The target is an acyl carrier protein from Streptosporangiaceae.

Target sequence: MPETDQKSFEILARTVHEVAGVPTAAIRRESLLVEDLGLDSLALVEVMYVLEERLNIAVPEESLADVKTVMDLLDLF

Starting antibody Fv: VH: EVQLVESGGGLVQPGRSLRLSCAASGFTFSKNFMHWVRQAPGKGLEWVSGIHDKRIVIGYADSVKGRFTISRDNAKNSLYLQMNSLRAEDTALYYCAKEEFIPSSYGFLMDVWGQGTMVTVSS VL: DIQMTQSPSSVSASVGDRVTITCRATQGINNRLAWYQQKPGKAPKLLIYAASSLQSGVPSRFSGSGSGTDFTLTISSLQPEDFATYYCQQRYSSSYTFGGGTKVEIK

The predicted pose of the binder on its target:
């Protein structure tokens, strides 16, 4: 696995934990953000806001419509 | 200087509609969560609704669900509240508020408020 | 919705007194709690965010503490300008609820 992909995953997992309290051990790339991790729309927006800040990347609003899994979210970065 | 100015309040009869506006300046509007908070005369604060920077609605207070609609126009730096089927209980001063993210503490906070626009629903 | 129970509803105090206001949530909200001050005819002013972080420009006599369900705002030595109504607010999930308010009055 590329080192950059693993680092992004680790940042995402930490962010989800810090925003929503989800244990990092429960977070996998195939996890469904809503159904598996329990993120409501507010939590998802907060995670996105923090990720954009940490990774210094702006994600277009239209890209979010198809995001369901952790991997989908990672692919935006 | 960061500023929020509400407008569109007034006296209306029950069952009628009103549209509130909030003009924002002095900050990057498209990067902030925006909220409506109301306060009935002599009463406490009640959150009404919020909308995040991606224009997805955060939610509505149960007392206004199905009747009120929050929206924003990032190009015009404006926040709106469409209020339909107004009731006497909706009588309040309506504040616009900006929510900011503070990275060092992971805090989200309503740091800037407008002065409010008064809505009176009376026969 | 997460309900916020704020107490007391009012307190009479003198300049120099230590004032403590509490706020309790019906479920855990981590540190997602803010405190506001409101004077008659004015918009609320943010004092404390993230339970304990002092907003810029707020005097150090104000402090916040707590996490989870139980939170406290403390004014260490009440000043004349501190007579106002204080509100807590949770910002944890898709709901934002305020406490009922605490009016701090001149004794």
């Amino acid at each position: 696995m590329p080192e950059t992909d693993q680092k992004s995953f680790e940042i995402l997992a930490r962010t989800v934990h810090e925003v929503a309290g989800v244990p990092t051990a429960a977070i996998r790339r195939e996890s469904l953000l809503v159904e598996d991790l329990g993120l409501d729309s507010l939590a998802l927006v907060e995670v996105m806001y923090v990720l954009e800040e940490r990774l210094n990347i702006a994600v277009p609003e239209e890209s979010l419509a198809d995001v369901k899994t952790v991997m989908d979210l990672l692919d935006l970065f | 200087e960061v500023q929020l100015v509400e407008s569109g309040g007034g006296l209306v009869q029950p069952g009628r509609s009103l549209r509130l506006s909030c003009a924002a300046s002095g900050f990057t509007f498209s990067k902030n969560f925006m909220h409506w908070v109301r306060q009935a005369p002599g009463k406490g604060l009640e959150w009404v609704s919020g909308i995040h920077d991606k224009r997805i609605v955060i939610g509505y207070a149960d007392s206004v669900k199905g009747r009120f609609t929050i929206s924003r126009d990032n190009a015009k730096n404006s926040l709106y509240l469409q209020m339909n089927s107004l009731r006497a209980e909706d009588t309040a001063l309506y504040y616009c508020a900006k929510e900011e993210f503070i990275p060092s503490s992971y805090g989200f906070l309503m740091d800037v408020w407008g002065q409010g626009t008064m809505v009176t629903v009376s026969s | 919705d997460i309900q916020m129970t704020q107490s007391p509803s009012s307190v009479s105090a003198s300049v120099g007194d230590r004032v403590t206001i509490t706020c309790r949530a019906t479920q855990g909200i981590n540190n997602r709690l803010a405190w506001y001050q409101q004077k008659p005819g004015k918009a609320p002013k943010l004092l404390i965010y993230a339970a304990s972080s002092l907003q810029s420009g707020v005097p150090s006599r104000f402090s916040g503490s707590g996490s989870g369900t139980d939170f406290t705002l403390t004014i260490s030595s009440l000043q004349p300008e501190d007579f106002a109504t204080y509100y807590c607010q949770q910002r944890y999930s898709s709901s934002y609820t305020f406490g009922g308010g605490t009016k701090v009055e001149i004794k």

Every structure and every effect on binding described here comes from computation rather than experiment.

The first variant combines VH Phe33Leu, VH His52Phe and VL Tyr92His (numbered sequentially along each chain), and it is predicted to lose affinity for the target. In the starting design, VH Phe33 and His52 both rest against target Val45, while VL Tyr92 grazes target Leu42. The variant cannot be placed reliably on the target, so its contacts offer no explanation. The starting sequence remains the working design.

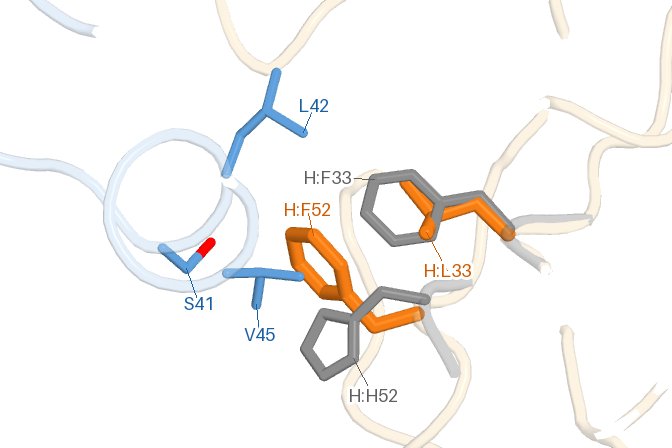
VH His52Phe and Phe33Leu are overlaid on the earlier pose near target Ser41, Leu42 and Val45, with old side chains gray, new ones orange and target residues blue. The close-ups each come from a single predicted structure, whose polar contacts are dashed; the text goes by what most predictions agree on, which may be fewer bonds.

For the variant with VH Phe101Trp and Phe108Val, the modelled interface binds about as well as before. Tryptophan at VH 101 keeps the packing against target Tyr49 and Val50, gives up Glu53 and uses its ring NH to hydrogen-bond to Glu46. The small valine at VH 108 no longer reaches target Glu46 or Tyr49. Gains and losses may cancel, and neither substitution is kept.

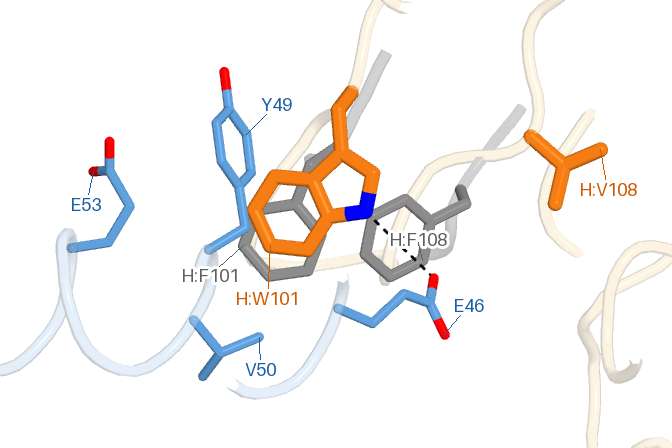
VH Phe101Trp and Phe108Val are shown with target Glu46, Tyr49, Val50 and Glu53.

Under VH Arg55His, Pro103Asn and Tyr106Met, predicted affinity hardly moves. In the working design, VH Arg55 has a salt bridge to target Glu61, which histidine only brushes. VH Tyr106 has hydrogen bonds to target Glu18 and Arg54, but neither its replacement nor VH Asn103 finds a steady partner. New packing of VH Ser104 against target Val50 hardly explains why these losses cost so little. The working design stays.

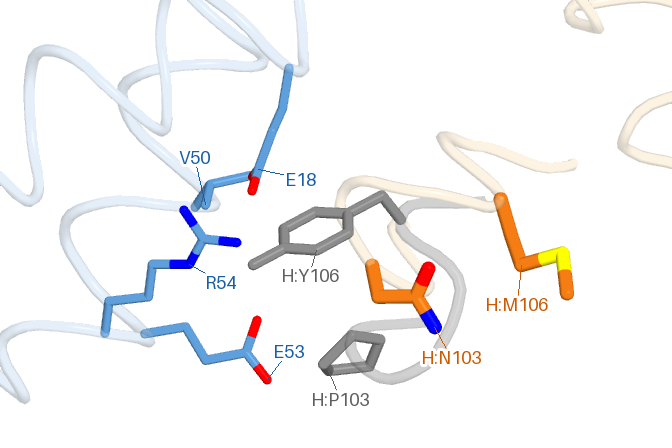
VH Tyr106Met and Pro103Asn appear with target Glu18, Val50, Glu53 and Arg54.

After VH Tyr106Phe and VL Arg32Ile, the binder is expected to hold the target more loosely than the working design does. Phenylalanine lacks the hydroxyl that tyrosine offers to target Glu18 and Arg54. Isoleucine cannot reproduce the arginine's salt bridge to target Glu46 or its hydrogen bond to the Val19 backbone. Either loss could matter, but no dependable pose emerges, and both substitutions are dropped.

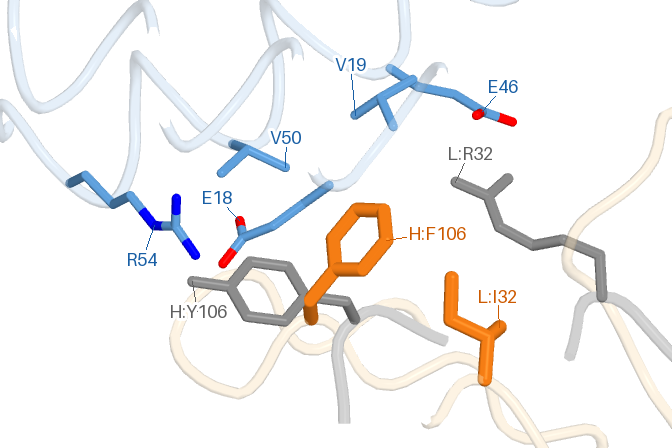
VH Tyr106Phe and VL Arg32Ile are drawn with target Glu18, Val19, Glu46 and Arg54.

The variant with VH His52Phe and VL Ser94Asn is computed to be far tighter than the working design. Phenylalanine lies against target Val45 as histidine did, and a nonpolar ring plausibly suits that valine better, though the same substitution does not rescue the first variant. VL Asn94 only skims target Leu42. Meanwhile, VH Lys54 loses its hydrogen bond to the target Val59 backbone, and VH Arg55 its salt bridge to target Glu61, so the contacts do not explain the size of the gain. Both substitutions enter the working design.

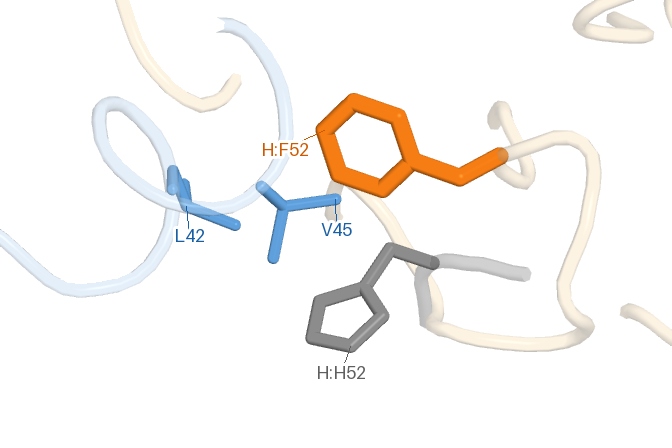
VH His52Phe is shown beside target Leu42 and Val45.

The variant carrying VH Tyr106Phe, VH Phe108Leu and VL Arg32Lys is predicted to lose a great deal of affinity. In the working design, VH Tyr106 covers target Val19 and Val50, while target Glu46 packs with VH Phe108 and pairs with VL Arg32. Each change looks conservative, but together they remove a hydroxyl, a ring and a guanidinium group from one patch. The new contacts are uncertain, and the variant is set aside.

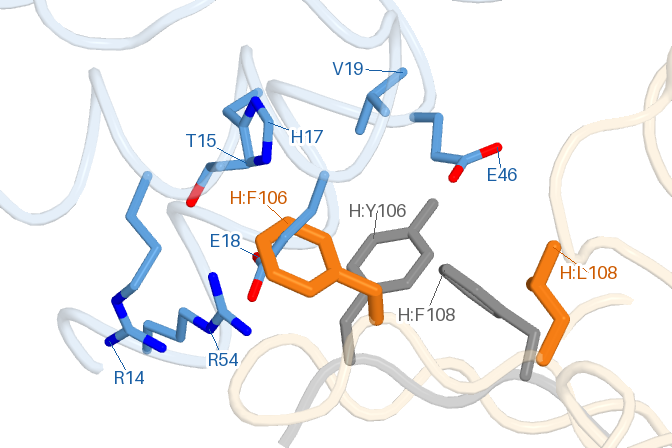
VH Tyr106Phe and Phe108Leu are overlaid on the earlier pose near target Glu18, Val19, Glu46 and Arg54.

With VH Lys54Tyr and VL Asn30Leu, the modelled interface binds far worse. Neither position touches the target steadily, before or after, so direct contacts do not account for this. Removing a positive charge from the partner of an acidic protein might contribute. The pair is not adopted.

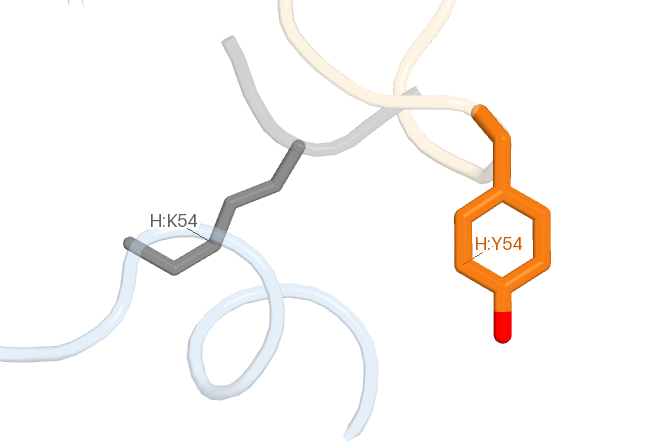
VH Lys54Tyr is shown with the old binder laid onto the new pose and no target residue near enough to draw.

Under VH Phe101Ile, Tyr106Val and Phe108Leu, computed affinity moves sharply downward. These three rings of CDR-H3, the third binding loop of VH, together cover target Val19, Glu46, Tyr49 and Val50. Smaller branched side chains probably cannot fill the same space, although there is no trustworthy pose to confirm it. The rings stay.

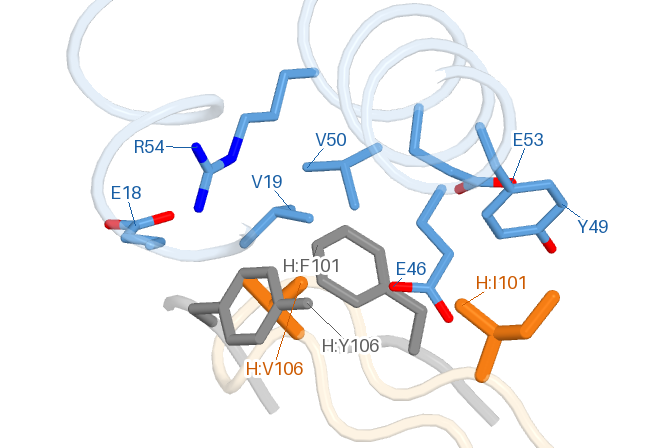
VH Tyr106Val and Phe101Ile appear with target residues including Val19, Glu46, Tyr49 and Val50.

After VH Lys54Arg, Phe101Leu and Tyr106Ile, the predicted hold on the target is looser than that of the working design. Leucine at VH 101 keeps target Tyr49 but loses Val50. Isoleucine at VH 106 meets target Glu18, Val19 and Val50, and the new arginine leans on target Glu61 without forming a salt bridge. The added contacts may not make up for two broad aromatic faces, and the variant is discarded.

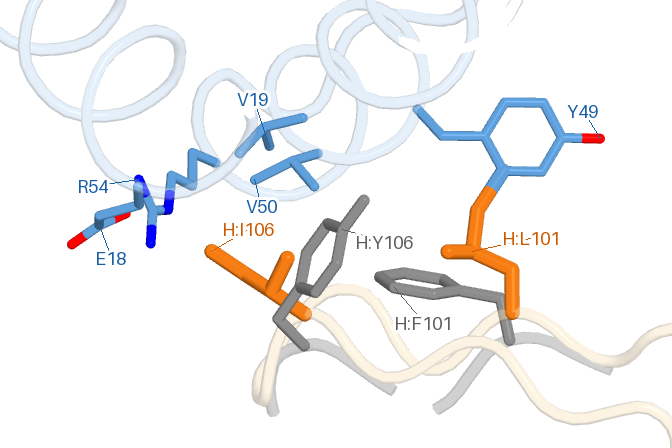
VH Tyr106Ile and Phe101Leu are shown in the new pose with target Glu18, Val19, Tyr49 and Val50.

The variant with VH Ile56Ser and Phe108Ile is modelled as far looser than the working design. VH Ile56 lies just within reach of target Val45 and Glu61, and serine puts a small polar group in its place. At VH 108, a branched side chain replaces the ring that rests on target Glu46. Lost nonpolar surface is a possible cause, but the pose is too uncertain to tell, and the working design is unchanged.

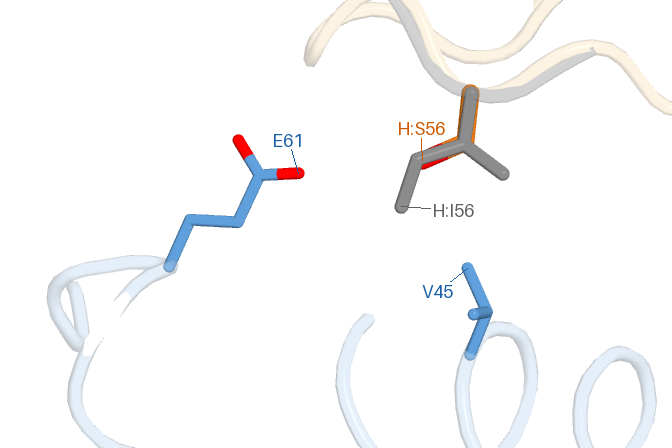
VH Ile56Ser is overlaid on the earlier pose near target Val45 and Glu61.

The VH Asp53Pro and Tyr106Ile variant is expected to lose affinity heavily. Proline gains a contact with target Tyr49 that aspartate lacks, while isoleucine keeps target Val50 but this time misses Val19. The cost could lie in that reduced coverage or in proline's restriction of the CDR-H2 backbone. Neither substitution goes forward.

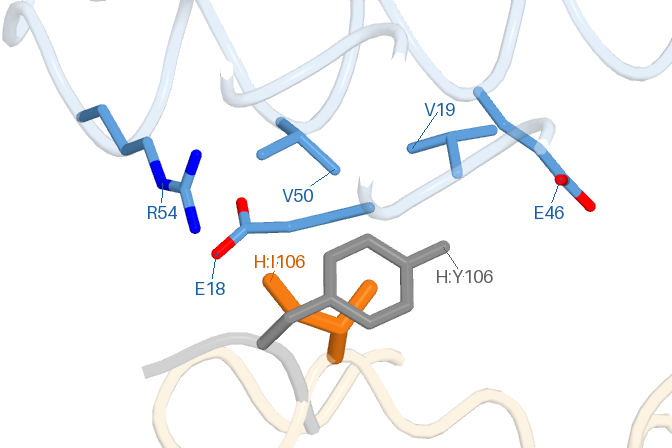
VH Tyr106Ile is drawn with target Glu18, Val19, Val50 and Arg54.

For the variant with VH Lys31Ile and Phe108Asp, the computed interface binds far worse. VH Lys31 hydrogen-bonds to target Tyr49 through its backbone, which isoleucine could in principle still do. Aspartate, however, brings a negative charge to a position facing target Glu46. Repulsion is a reasonable guess, with no reliable pose to check it against. The variant is dropped.

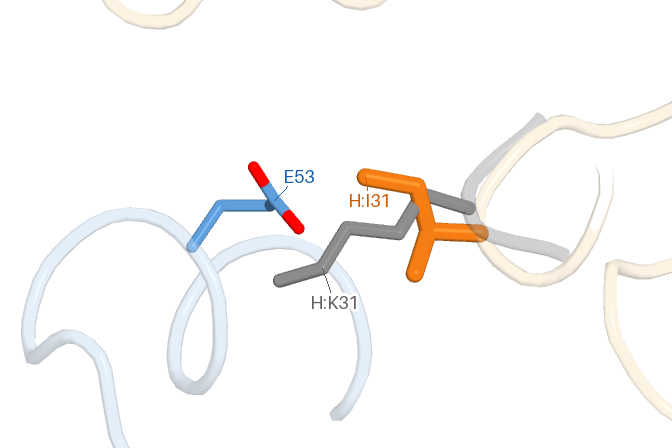
VH Lys31Ile is overlaid on the earlier pose near target Glu53.

Under VH Phe33Leu, VH Leu109Ile and VL Tyr92His, predicted affinity moves upward. Where VH Phe33 only grazes target Tyr49, leucine settles against target Val45. The other two positions have no steady target contact in either form. Elsewhere, VH Phe52 reaches target Leu64, VH Lys54 meets target Glu62, and VL Asn94 hydrogen-bonds to target Ser41, which suggests a better overall fit. Two of these substitutions also appear in the first variant, so their value may depend on the surrounding sequence. All three join the working design.

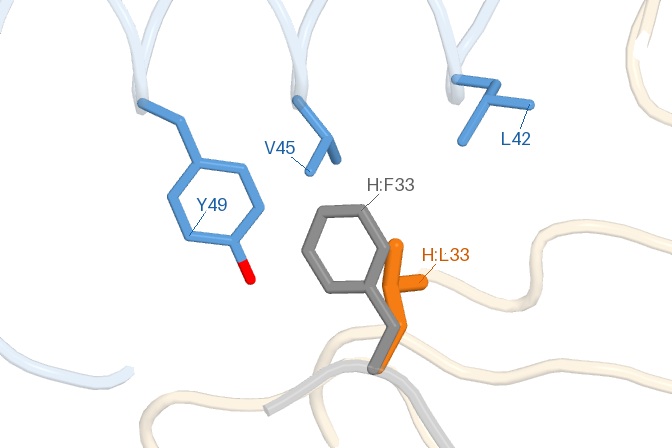
VH Phe33Leu is shown in the new pose with target Leu42, Val45 and Tyr49.

After VH Asn32Tyr and Tyr106Phe, the binder is expected to hold the target far more loosely. In the current working design, VH Tyr106 again hydrogen-bonds to target Glu18 and Arg54, which a phenylalanine side chain cannot do. VH Asn32 lightly touches target Tyr49, and a bulky tyrosine might crowd that spot. Without a dependable pose, both explanations remain guesses. Neither substitution is kept.

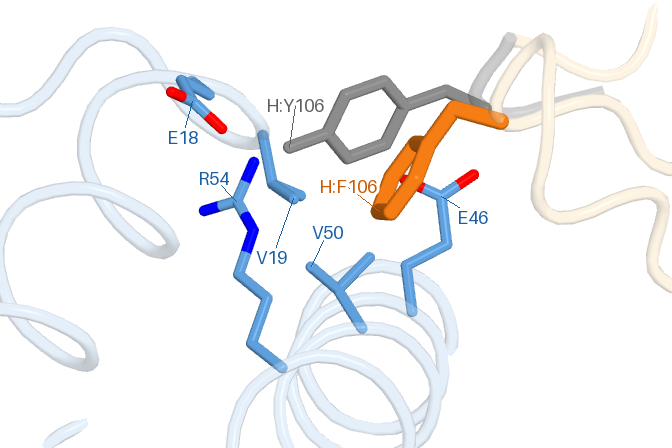
VH Tyr106Phe is overlaid on the earlier pose near target Glu18, Val19, Val50 and Arg54.

The variant with VH Phe101Ile, VH Tyr106Gly and VL Arg32Lys is computed to be much looser than the working design. VH Phe101 spans target Glu46, Tyr49 and Val50, and isoleucine offers less surface. Glycine removes the whole side chain that covers target Val19 and Val50. Lysine keeps the charge that pairs with target Glu46, but not arginine's shape. The combined loss is probably too great, although the new contacts cannot be established. The working design stays.

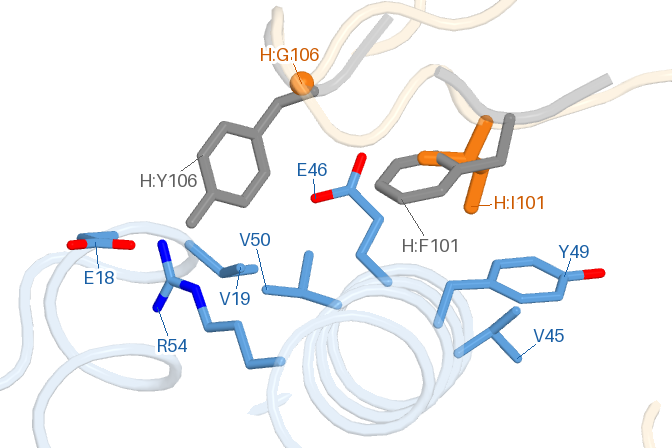
VH Tyr106Gly and Phe101Ile are overlaid on the earlier pose near target Val19, Glu46, Tyr49 and Val50.

The variant carrying VH Tyr106Phe, VH Phe108Asp and VL Ser93Glu is predicted to lose a great deal of affinity. It gives up the hydroxyl directed at target Glu18 and Arg54, and the ring lying on target Glu46 and Tyr49. It also adds two negative charges near acidic residues, since VH 108 faces target Glu46 and VL 93 borders target Asp40. Like charges may repel here, though the pose is unresolved. The variant is set aside.

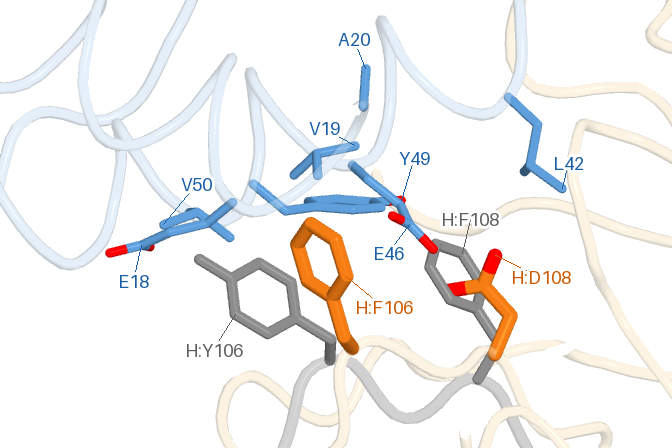
VH Tyr106Phe and Phe108Asp are overlaid on the earlier pose near target Glu18, Val19, Glu46 and Tyr49.

With VL Asn30Leu and Asn94Ser, the modelled interface binds better. VL Asn94 rests on target Asp40 and hydrogen-bonds to Ser41 and the Leu42 backbone, whereas the restored serine hydrogen-bonds to Asp40. VL 30 makes no steady target contact as either residue, and VH Ile58 gains packing against target Val45. These contacts do not clearly explain the gain. Serine's return does hint that VH His52Phe mattered more than VL Ser94Asn when those two arrived together. Both VL substitutions are kept.

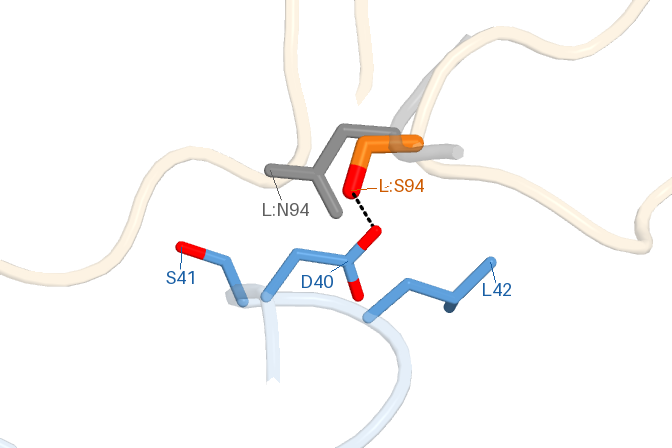
VL Asn94Ser is shown with target Asp40, Ser41 and Leu42.

This working design is the best overall, with a confidently modelled interface and far better predicted binding than the start. It differs from the start by VH Phe33Leu, His52Phe and Leu109Ile, and by VL Asn30Leu and Tyr92His.

Final antibody Fv: VH: EVQLVESGGGLVQPGRSLRLSCAASGFTFSKNLMHWVRQAPGKGLEWVSGIFDKRIVIGYADSVKGRFTISRDNAKNSLYLQMNSLRAEDTALYYCAKEEFIPSSYGFIMDVWGQGTMVTVSS VL: DIQMTQSPSSVSASVGDRVTITCRATQGILNRLAWYQQKPGKAPKLLIYAASSLQSGVPSRFSGSGSGTDFTLTISSLQPEDFATYYCQQRHSSSYTFGGGTKVEIK

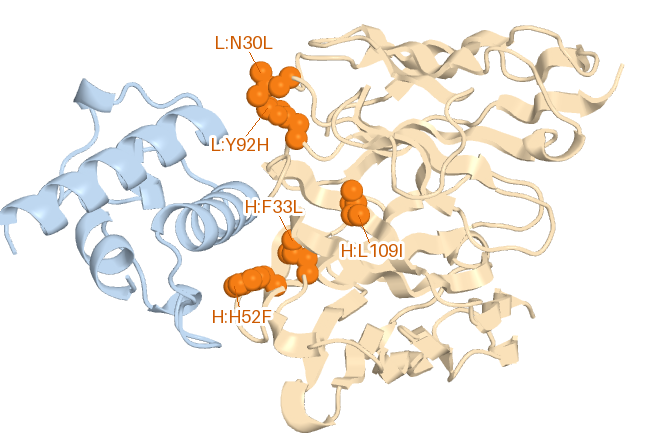
The whole final complex is shown with the target pale blue, the binder pale orange and the side chains that differ from the start as orange spheres.

The predictions favor a binder that covers the target's exposed helical surface with nonpolar and aromatic side chains. VH Phe52 lies across target Val45, Met48, Tyr49 and Leu64, supported by VH Leu33, Ile56 and Ile58, while VL Tyr96 covers target Leu42. The rings of VH Phe101, Tyr106 and Phe108 spread over target Glu46, Tyr49, Val50, Glu53 and Arg54. Variants that replace any of those three at best match the working design in predicted affinity, though each also carries other substitutions.

Around this packing, the predictions favor positive charges and hydrogen-bond donors opposite the target's acidic residues. VL Arg32 and Arg91 pair with target Glu46, VH Arg55 pairs with target Asp66, and serines at VL 94 and VH 30 hydrogen-bond to target Asp40 and Glu61, respectively. The computed outcomes argue against shrinking several CDR-H3 rings at once, replacing VL Arg32, or placing acidic side chains near target Glu46 and Asp40.